The target is MaoC domain protein dehydratase (enoyl-CoA hydratase) from Helicobacter.

Target sequence: MLKTYRFADLFEGLEESFSLDLTPQHLQNFSALSGDHNPLHTDPTYAKEKGFKGCVVHGMLHSAYYSTLVGMHLPGKYALFQGIKVAFKNPLYAPANLRVWGKITHCNASFKTIEISAGIDALIGGGGGSYV

Starting minibinder: GLDADRFWAESEKAARKEAREVAAKIRAQVKPGENVEIRIEIRKEEDGYRATVEVYKDGKLVPMSEFFNRLDEGLPKVRIR

Computed backbone of the complex, before any changes:
């Protein structure tokens, strides 16, 4: 559901979250969209040879759900997403149930900016944790 | 309302630079003849620095809404850390 927080509605500790099912089709779609056809993401035989369980979800596909967090949930409709700092610590595999969460850590009225601490947790079959 | 402006910075130098910019924006909203004191606190955190900018009038803390009306307009600018 699209949230409509205005700056005046935002405060430290405000949290939002949502869940989604990440599927192998999402990997195919992201490869086609991004041009990232690296065999780590597309060839399960190659990925297994390199020590992974199978095709590894693109780090940037995994992180794309932070766009959903900001643009749909926290703050939603009126957001202007300006920057993100991420680290990819563990491989993620499809299918997976993901939970995306965020919490406001700082609000600045002078520039109408907020900082969010966020992460993405894999609940079933994904194998990786989420990080900001 | 919001009692302070707060933000994160990677270094103390960056925190002080942005705090000066915040203070300048606040001072631009102060009416002629009005006395304000702007207090800046920069605190080291686990992965960076937390800056807090507060405004006092006649020794009393004032909310940011006194200086920045129409906070319900415009686009909240968002950073994920």
């Amino acid at each position: 559901m699209l949230k409509t927080y205005r700056f005046a509605d935002l405060f430290e500790g405000l949290e939002e979250s949502f869940s989604l099912d990440l599927t192998p089709q999402h990997l195919q779609n992201f490869s086609a969209l991004s041009g990232d056809h690296n065999p780590l993401h597309t060839d399960p035989t190659y990925a297994k040879e390199k020590g992974f369980k199978g095709c590894v979800v693109h780090g940037m596909l995994h992180s794309a759900y932070y766009s959903t967090l900001v643009g749909m949930h926290l703050p939603g409709k009126y957001a202007l997403f300006q920057g993100i700092k991420v680290a990819f610590k563990n491989p993620l595999y499809a299918p997976a149930n993901l939970r995306v969460w965020g919490k406001i850590t700082h609000c600045n009225a002078s520039f109408k900016t907020i900082e969010i601490s966020a992460g993405i947790d894999a609940l079933i079959g994904g194998g990786g944790g989420s990080y900001v | 309302g919001l009692d302070a402006d707060r933000f994160w910075a990677e270094s103390e130098k960056a925190a002080r630079k942005e705090a000066r910019e915040v203070a300048a924006k606040i001072r631009a909203q102060v009416k002629p003849g009005e006395n304000v004191e702007i207090r800046i606190e920069i605190r080291k955190e686990e992965d960076g620095y937390r800056a807090t900018v507060e405004v006092y009038k006649d020794g009393k803390l004032v909310p940011m809404s006194e200086f920045f009306n129409r906070l319900d307009e415009g686009l909240p600018k968002v950073r994920i850390r």

All structures and binding outcomes here are computational predictions, and none has been measured.

## Candidate 1

Pro76Ile and Lys77Arg alter the binder's C-terminal strand. Pro76 rests against target Phe7, Leu10, Pro75 and Tyr78, and Lys77 against target Gln82 and Thr113. The predicted outcome for engagement of the target is a large improvement, and this becomes the running best.

Ile76 now reaches target Arg6 and Ile114 and adds a backbone hydrogen bond to target Tyr78. Arg77 keeps lysine's packing but drops its bond to target Phe111. Isoleucine supplies the backbone NH that proline lacks, plausibly extending the strand pairing, though neither swap is tested alone.

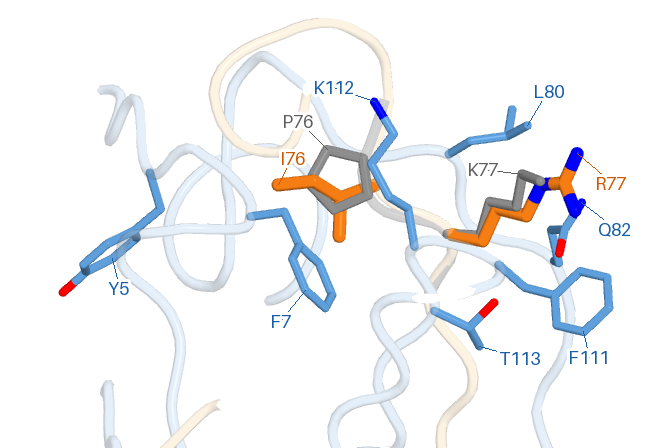
Pro76Ile and Lys77Arg, old side chains gray and new ones orange, with target residues including Phe7, Leu80 and Gln82 in blue. These views use one predicted model apiece and draw its polar contacts as dashes; only those that persist from model to model count as bonds in the text.

## Candidate 2

Lys25Tyr changes a helix residue lying against target Ser110 and Phe111. Asp72Ser and Leu75Met change the long loop, where Asp72's backbone bonds to target Arg6 and Leu75 touches target Tyr78 and Leu80. The swaps are predicted to render the binder far less potent at binding. No reliable bound arrangement emerges, so the cause stays open.

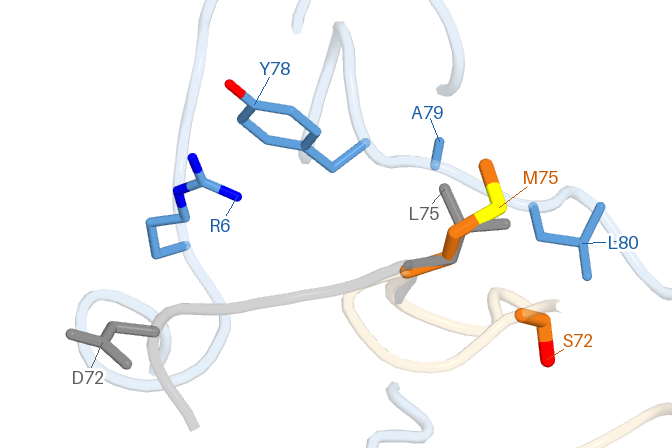
Leu75Met and Asp72Ser near target Arg6, Tyr78 and Leu80.

## Candidate 3

Ala4Leu, Arg50Lys and Leu71Trp come together. Ala4 grazes target Cys107, Arg50 forms a salt bridge with target Glu12, and Leu71 nestles among target Phe7, Ala8, Ala109 and Lys112. With these swaps, predicted affinity falls sharply. The binder cannot be placed with confidence. Tryptophan may crowd the loop, or lysine may fail to reproduce arginine's hydrogen bonds.

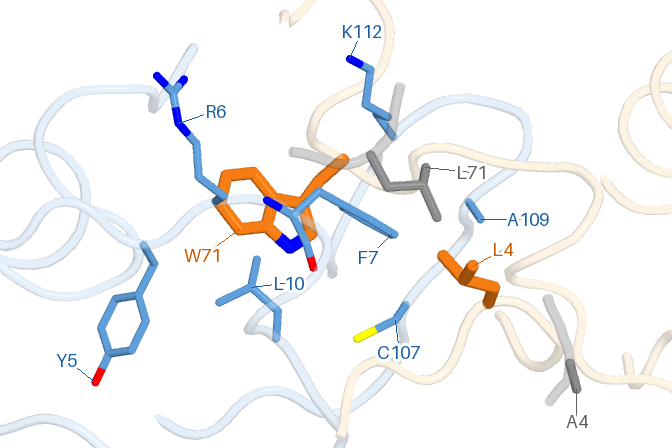
Leu71Trp and Ala4Leu, overlaid on the earlier pose, near target Phe7, Cys107 and Lys112.

## Candidate 4

The swaps are Asp5Thr, Leu71Gln and Arg81Thr. Asp5, on the first strand, hydrogen-bonds to target Ala109 and Ser110. Leu71 contacts target Phe7, and Arg81 pairs its backbone with target Ile116. After these swaps, modelled affinity is much lower. The complex is uncertain, but losing a carboxylate suited to backbone NH groups could contribute.

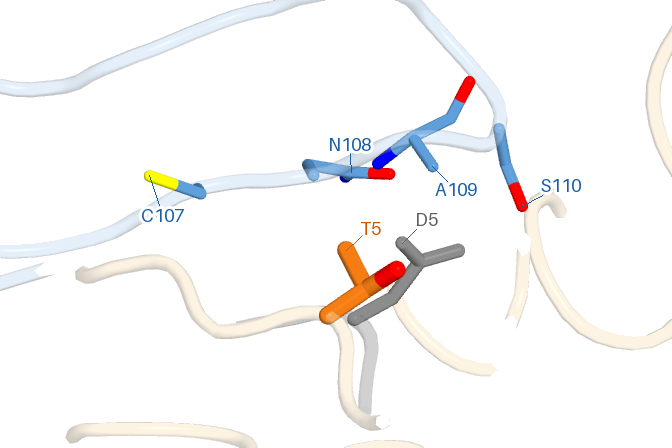
Asp5Thr, overlaid on the earlier pose, beside target Asn108, Ala109 and Ser110.

## Candidate 5

Lys25Gly removes a side chain touching target Phe111, while Ile76Leu and Ile80Val alter the terminal strand. Ile76 meets target Phe7, Leu10 and Ile114, and Ile80 meets target Tyr66, Val70 and Phe81. For this set, the predicted outcome is a large loss of affinity. No dependable pose is found. Glycine may weaken the helix, and the strand may fill its hydrophobic sites less well.

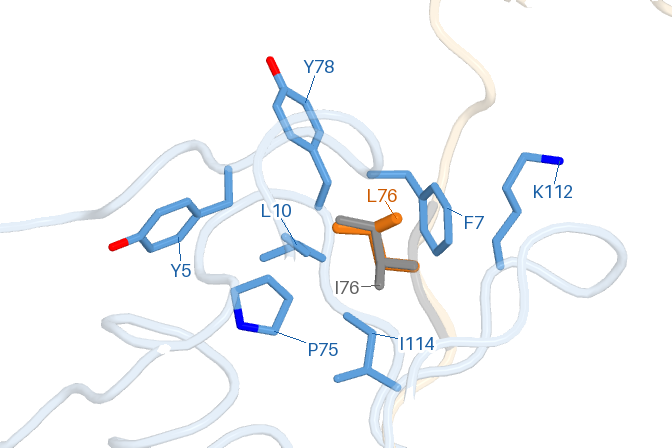
Ile76Leu among target Phe7, Leu10, Pro75 and Ile114.

## Candidate 6

Phe7His changes the first strand, and Arg70Trp and Gly74Asp the long loop. Binder Phe7 skims target His106 and Asn108, Arg70's backbone bonds to target Lys112, and Gly74 makes only glancing contacts. Computed affinity shows a steep decline from the running best. The bound geometry is unresolved, though the loop swaps could restrict its shape.

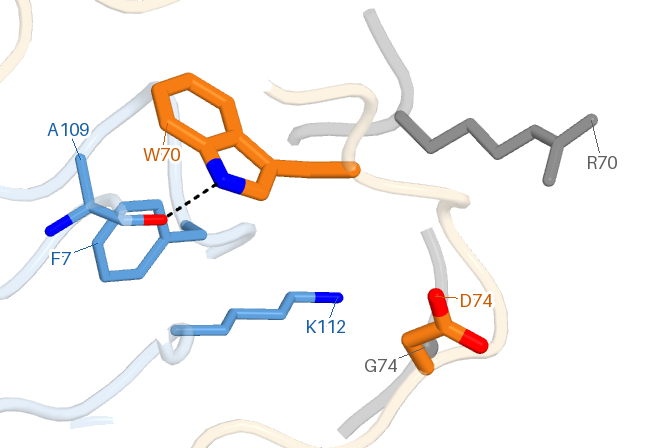
Arg70Trp and Gly74Asp near target Phe7, Ala109 and Lys112.

## Candidate 7

Leu2Tyr and Trp8Thr affect light contacts, Leu2's with target Phe7 and Trp8's with target His106 and Glu115. The expected result for target engagement is a large loss.

Tyr2 does settle against target Phe7 and Cys107, and Thr8 bonds to target Glu115. However, binder Arg50 loses its bonds to target Glu12 and Thr105, and binder Met64 leaves target Ala109. These losses may outweigh the local gains.

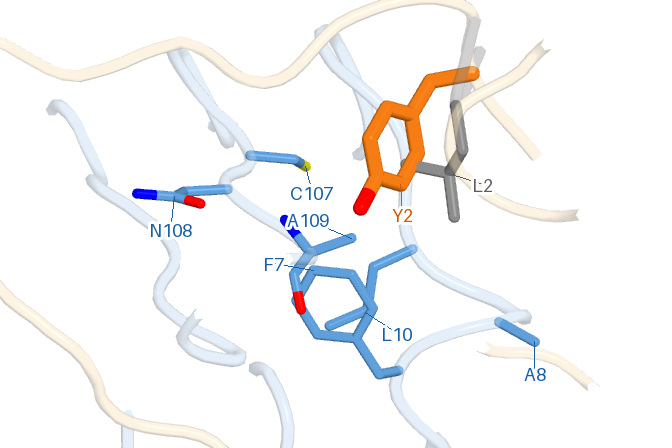
Leu2Tyr beside target Phe7 and Cys107.

## Candidate 8

Val22Leu, Leu71Phe and Glu73Asp each preserve broad chemical character. Val22 touches target Phe111 from the helix, Leu71 lies against target Phe7, and Glu73's backbone bonds to target Lys112. In the prediction, these swaps make the binder much less potent at binding. With no trustworthy placement, crowding by the larger side chains is only a guess.

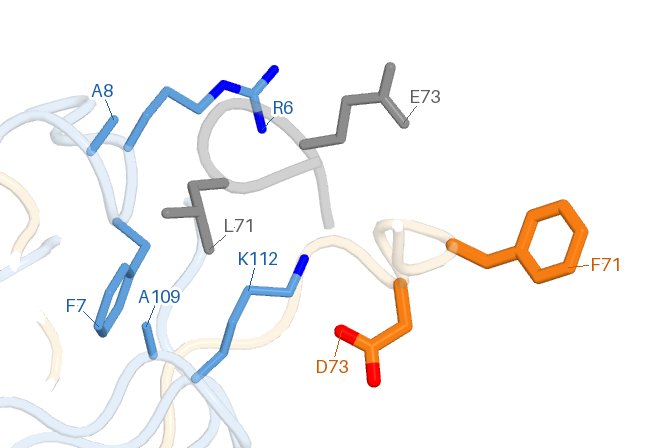
Leu71Phe and Glu73Asp, overlaid on the earlier pose, near target Phe7 and Lys112.

## Candidate 9

Val22Ala trims the helix contact with target Phe111, while Asn69Asp and Arg70Gly alter the long loop. Asn69 has no lasting partner on the target, and Arg70 bonds to target Lys112 through its backbone. With these swaps, predicted affinity rises, and all three join the running best.

Gly70 keeps the backbone bond, and Ala22 only brushes the target. Binder Phe7 now rests on target Asn108 and Phe111, and binder Glu10 gains a salt bridge with target Lys85. A smaller helix residue and a more pliable loop may let the binder seat better, but individual contributions are unknown.

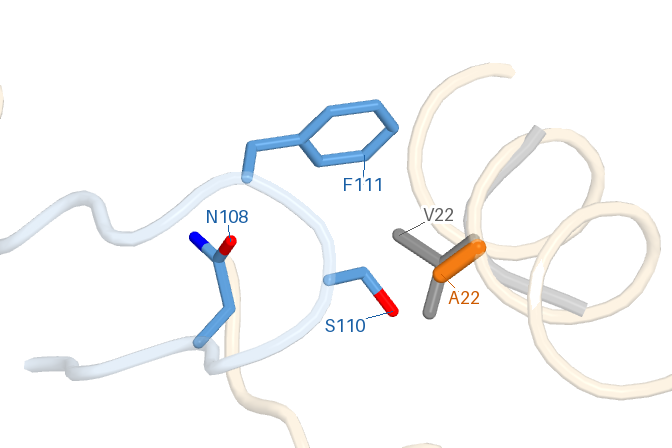
Val22Ala near target Asn108, Ser110 and Phe111.

## Candidate 10

The swaps are Lys25Arg, Arg50Met and Leu71Phe. Lys25 engages target Ser110 and Phe111, Arg50 engages target Glu12, Thr105 and His106, and Leu71 touches target Phe7, Ala109 and Lys112. Afterward, computed affinity is far lower.

Arg25 preserves its contacts and Phe71 keeps most, but Met50 disengages, and binder Trp8 and Glu45 let go of target His106. Methionine cannot form a salt bridge, making disruption of this polar patch a likely contributor.

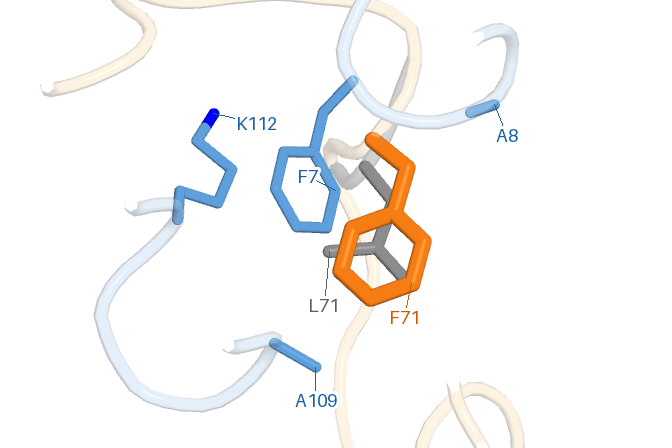
Leu71Phe among target Phe7, Ala8, Ala109 and Lys112.

## Candidate 11

Phe7Leu, Glu18Asp and Val78Lys are combined. Binder Phe7 contacts target Asn108 and Phe111, Glu18 grazes the latter, and Val78 sits among target Val70, Pro75, Ala79, Ile114 and Ile116. The prediction for this trio is a large loss of affinity. No credible complex results. Putting lysine's charge into a hydrophobic site is the most plausible cause.

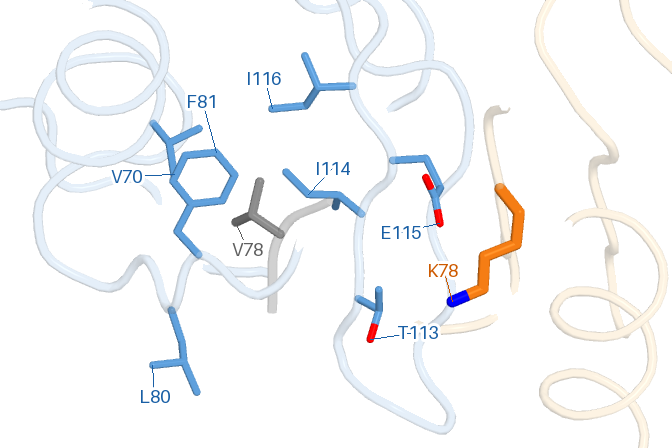
Val78Lys, overlaid on the earlier pose, among target Val70, Ile114 and Ile116.

## Candidate 12

Gly70Arg and Arg77Lys restore starting residues, alongside Leu71Val. Gly70 bonds to target Lys112, Leu71 pairs its backbone with target Phe7 and Ala8, and Arg77 lies along target Gln82 and Thr113. Predicted affinity declines heavily from the running best.

Lys77 regains its bond to target Phe111, but Arg70 and Val71 both lose steady contact. Replacing glycine next to a beta-branched residue may disfavor the loop's bound shape.

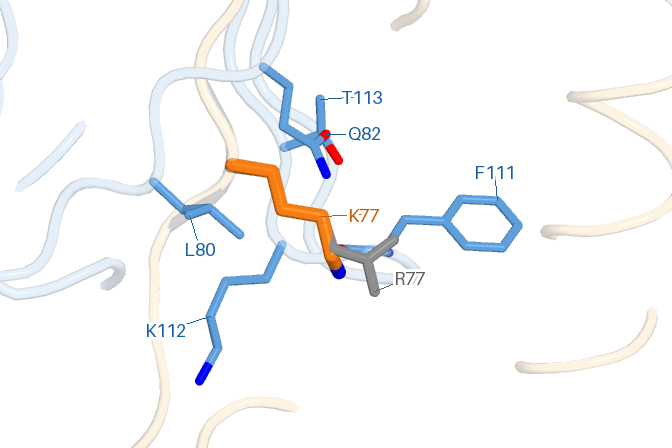
Arg77Lys near target Gln82, Phe111 and Thr113.

## Candidate 13

Asp5Tyr and Arg6Glu change the first strand, where Asp5 bonds to target Ala109 and Ser110 and binder Arg6 forms a salt bridge with target Glu12. The modelled effect on engagement is a large loss. Although the new contacts cannot be established, glutamate would likely repel target Glu12, and tyrosine is a poor substitute for a compact carboxylate.

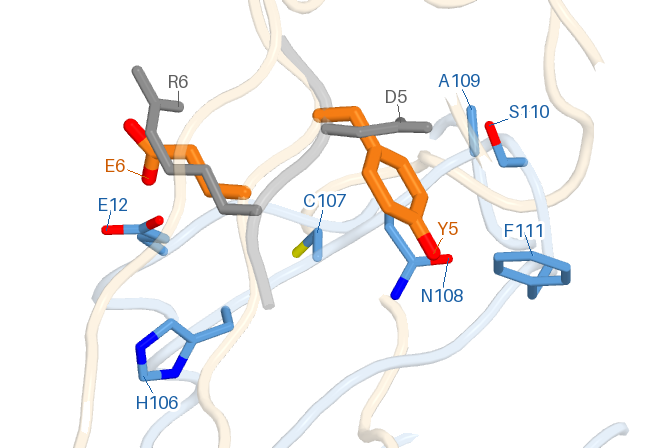
Asp5Tyr and Arg6Glu, overlaid on the earlier pose, near target Glu12, His106 and Ser110.

## Candidate 14

The swaps are Asp5Asn, Leu71Asp and Arg77Lys. Asp5 holds target Ala109 and Ser110, Leu71 pairs with target Phe7 and Ala8, and Arg77 touches target Gln82 and Thr113. Together they are expected to render the binder less potent at binding.

Asn5 keeps the hydrogen bonds. Asp71 loses leucine's packing, while binder Gly70 takes over its backbone pairing, which may explain why the loss is milder than in candidate 12. Binder Phe7 and Glu10 also lose the contacts gained in candidate 9.

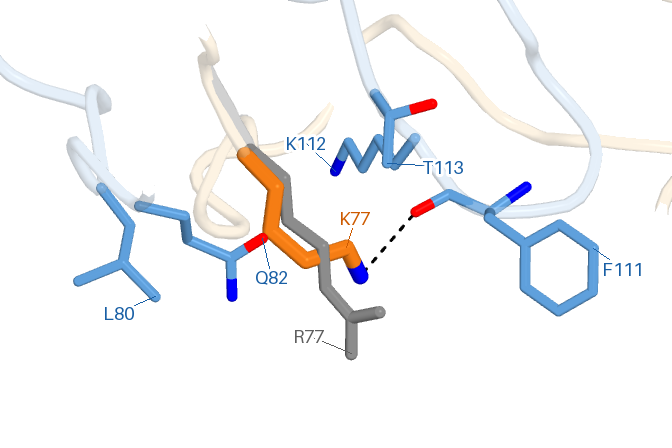
Arg77Lys beside target Gln82, Lys112 and Thr113.

## Candidate 15

Glu45Arg reverses a second-strand charge that hydrogen-bonds to target His106, and Arg81Lys changes the terminal residue, which bonds to target Thr105 and Ile116. With this pair, modelled affinity falls steeply.

Arg45 finds no stable partner, and Lys81 retains only the backbone pairing with target Ile116. The lost bonds suggest that target Thr105 and His106 need precisely matched polar partners.

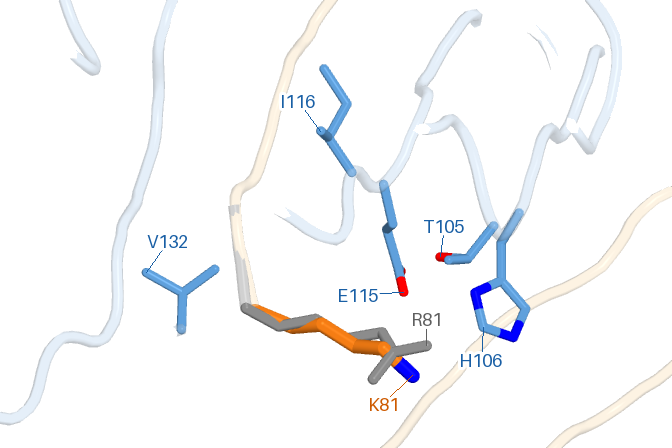
Arg81Lys near target Thr105, His106 and Ile116.

## Candidate 16

Arg50Lys, Asp72Asn and Arg81Gln alter polar contacts: Arg50's with target Glu12 and Thr105, Asp72's with target Arg6, and Arg81's with target Thr105. After the swaps, expected affinity is much lower.

Lys50 and Asn72 disengage, and Gln81 keeps only its backbone pairing. Binder Glu45 and Arg79 also lose their bonds to target His106 and Glu115, respectively. Positive charge alone seems insufficient at binder position 50, perhaps because arginine's guanidinium can bridge several partners.

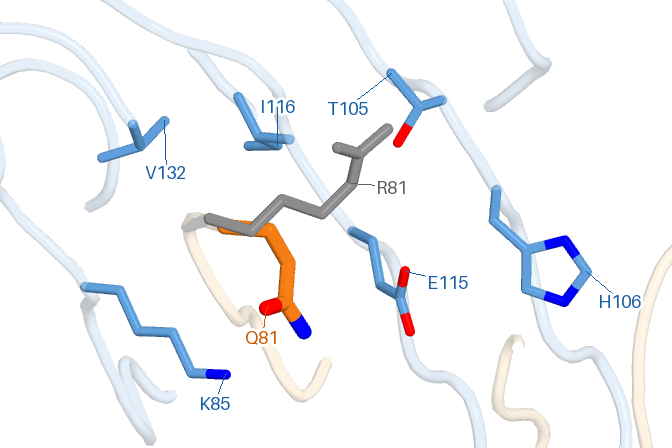
Arg81Gln near target Thr105, Glu115 and Ile116.

## Candidate 17

Asp5Asn neutralizes the residue bonding to target Ala109 and Ser110, while Ala22Val enlarges one that brushes target Ser110 and Phe111. For this pair, the predicted outcome is a large loss of affinity.

The binder's placement is uncertain, and contacts do not explain the result, since each residue is accommodated in an earlier complex. Both face the same target loop, so their effects might compound.

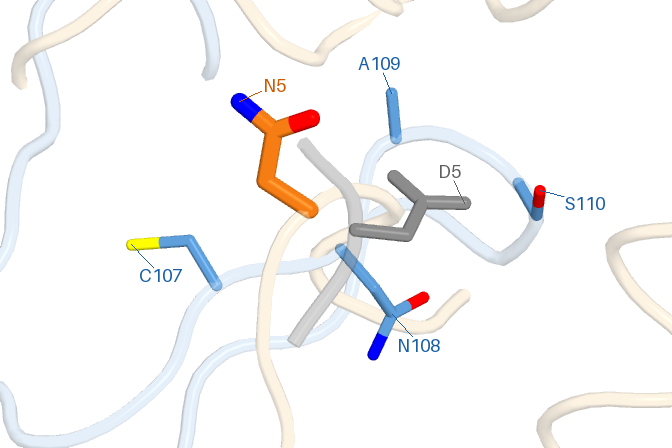
Asp5Asn, overlaid on the earlier pose, beside target Asn108, Ala109 and Ser110.

## Candidate 18

Glu21Tyr changes a helix residue that skims target Phe111, and Leu75Lys a loop residue resting on target Tyr78 and Leu80. Computed affinity shows a decline from the running best.

Tyr21 gains packing against target Phe111, but Lys75 loses target Tyr78, and binder Asp72 and Glu73 lose their backbone bonds to the target. A loosened loop may cost more than the aromatic contact adds.

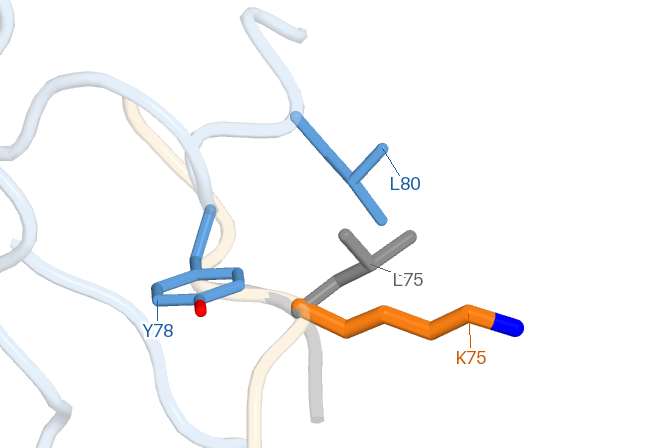
Leu75Lys beside target Tyr78 and Leu80.

## The resulting design

The overall best is candidate 9, carrying Val22Ala, Asn69Asp, Arg70Gly, Pro76Ile and Lys77Arg. It is predicted to bind far better than the start, and its interface is modelled with confidence.

Final sequence: GLDADRFWAESEKAARKEAREAAAKIRAQVKPGENVEIRIEIRKEEDGYRATVEVYKDGKLVPMSEFFDGLDEGLIRVRIR

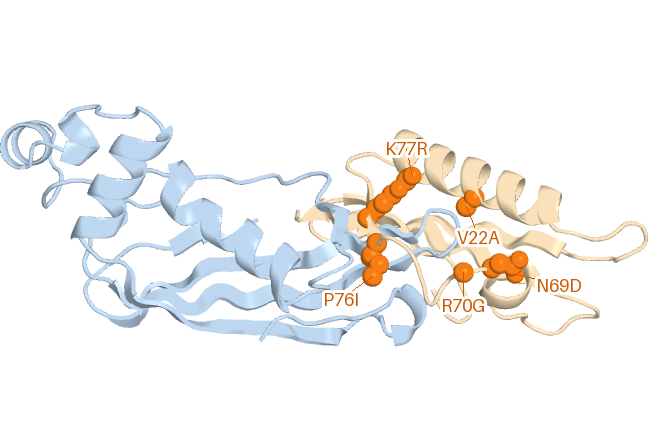
The final complex, with the target pale blue, the binder pale orange and side chains that differ from the start as orange spheres.

## What this target wants

The predictions favor a strand at binder positions 76 to 80 that pairs with target backbone on both sides, around target Leu80 and Ile114. Beta-branched hydrophobic residues suit it: Ile76, Val78 and Ile80. Between them, binder Arg77 lies along target Gln82 and Thr113, and binder Arg79 meets target Glu115.

They also favor specific polar partners: binder Asp5 for target Ala109 and Ser110, binder Arg6 and Arg50 for target Glu12, binder Glu45 for target His106, and binder Arg81 for target Thr105. The binder's long loop fares best with flexible Gly70 and aliphatic Leu71 and Leu75, and its helix with small Ala22 beside Lys25.

On the binder, the predictions argue against proline at 76, charge at 71, 75 or 78, reshaping Leu71, and treating lysine as equivalent to arginine at 50 or 81. New peripheral contacts appear not to repay the loss of established ones. Because every candidate combines swaps, these preferences for single positions remain inferences.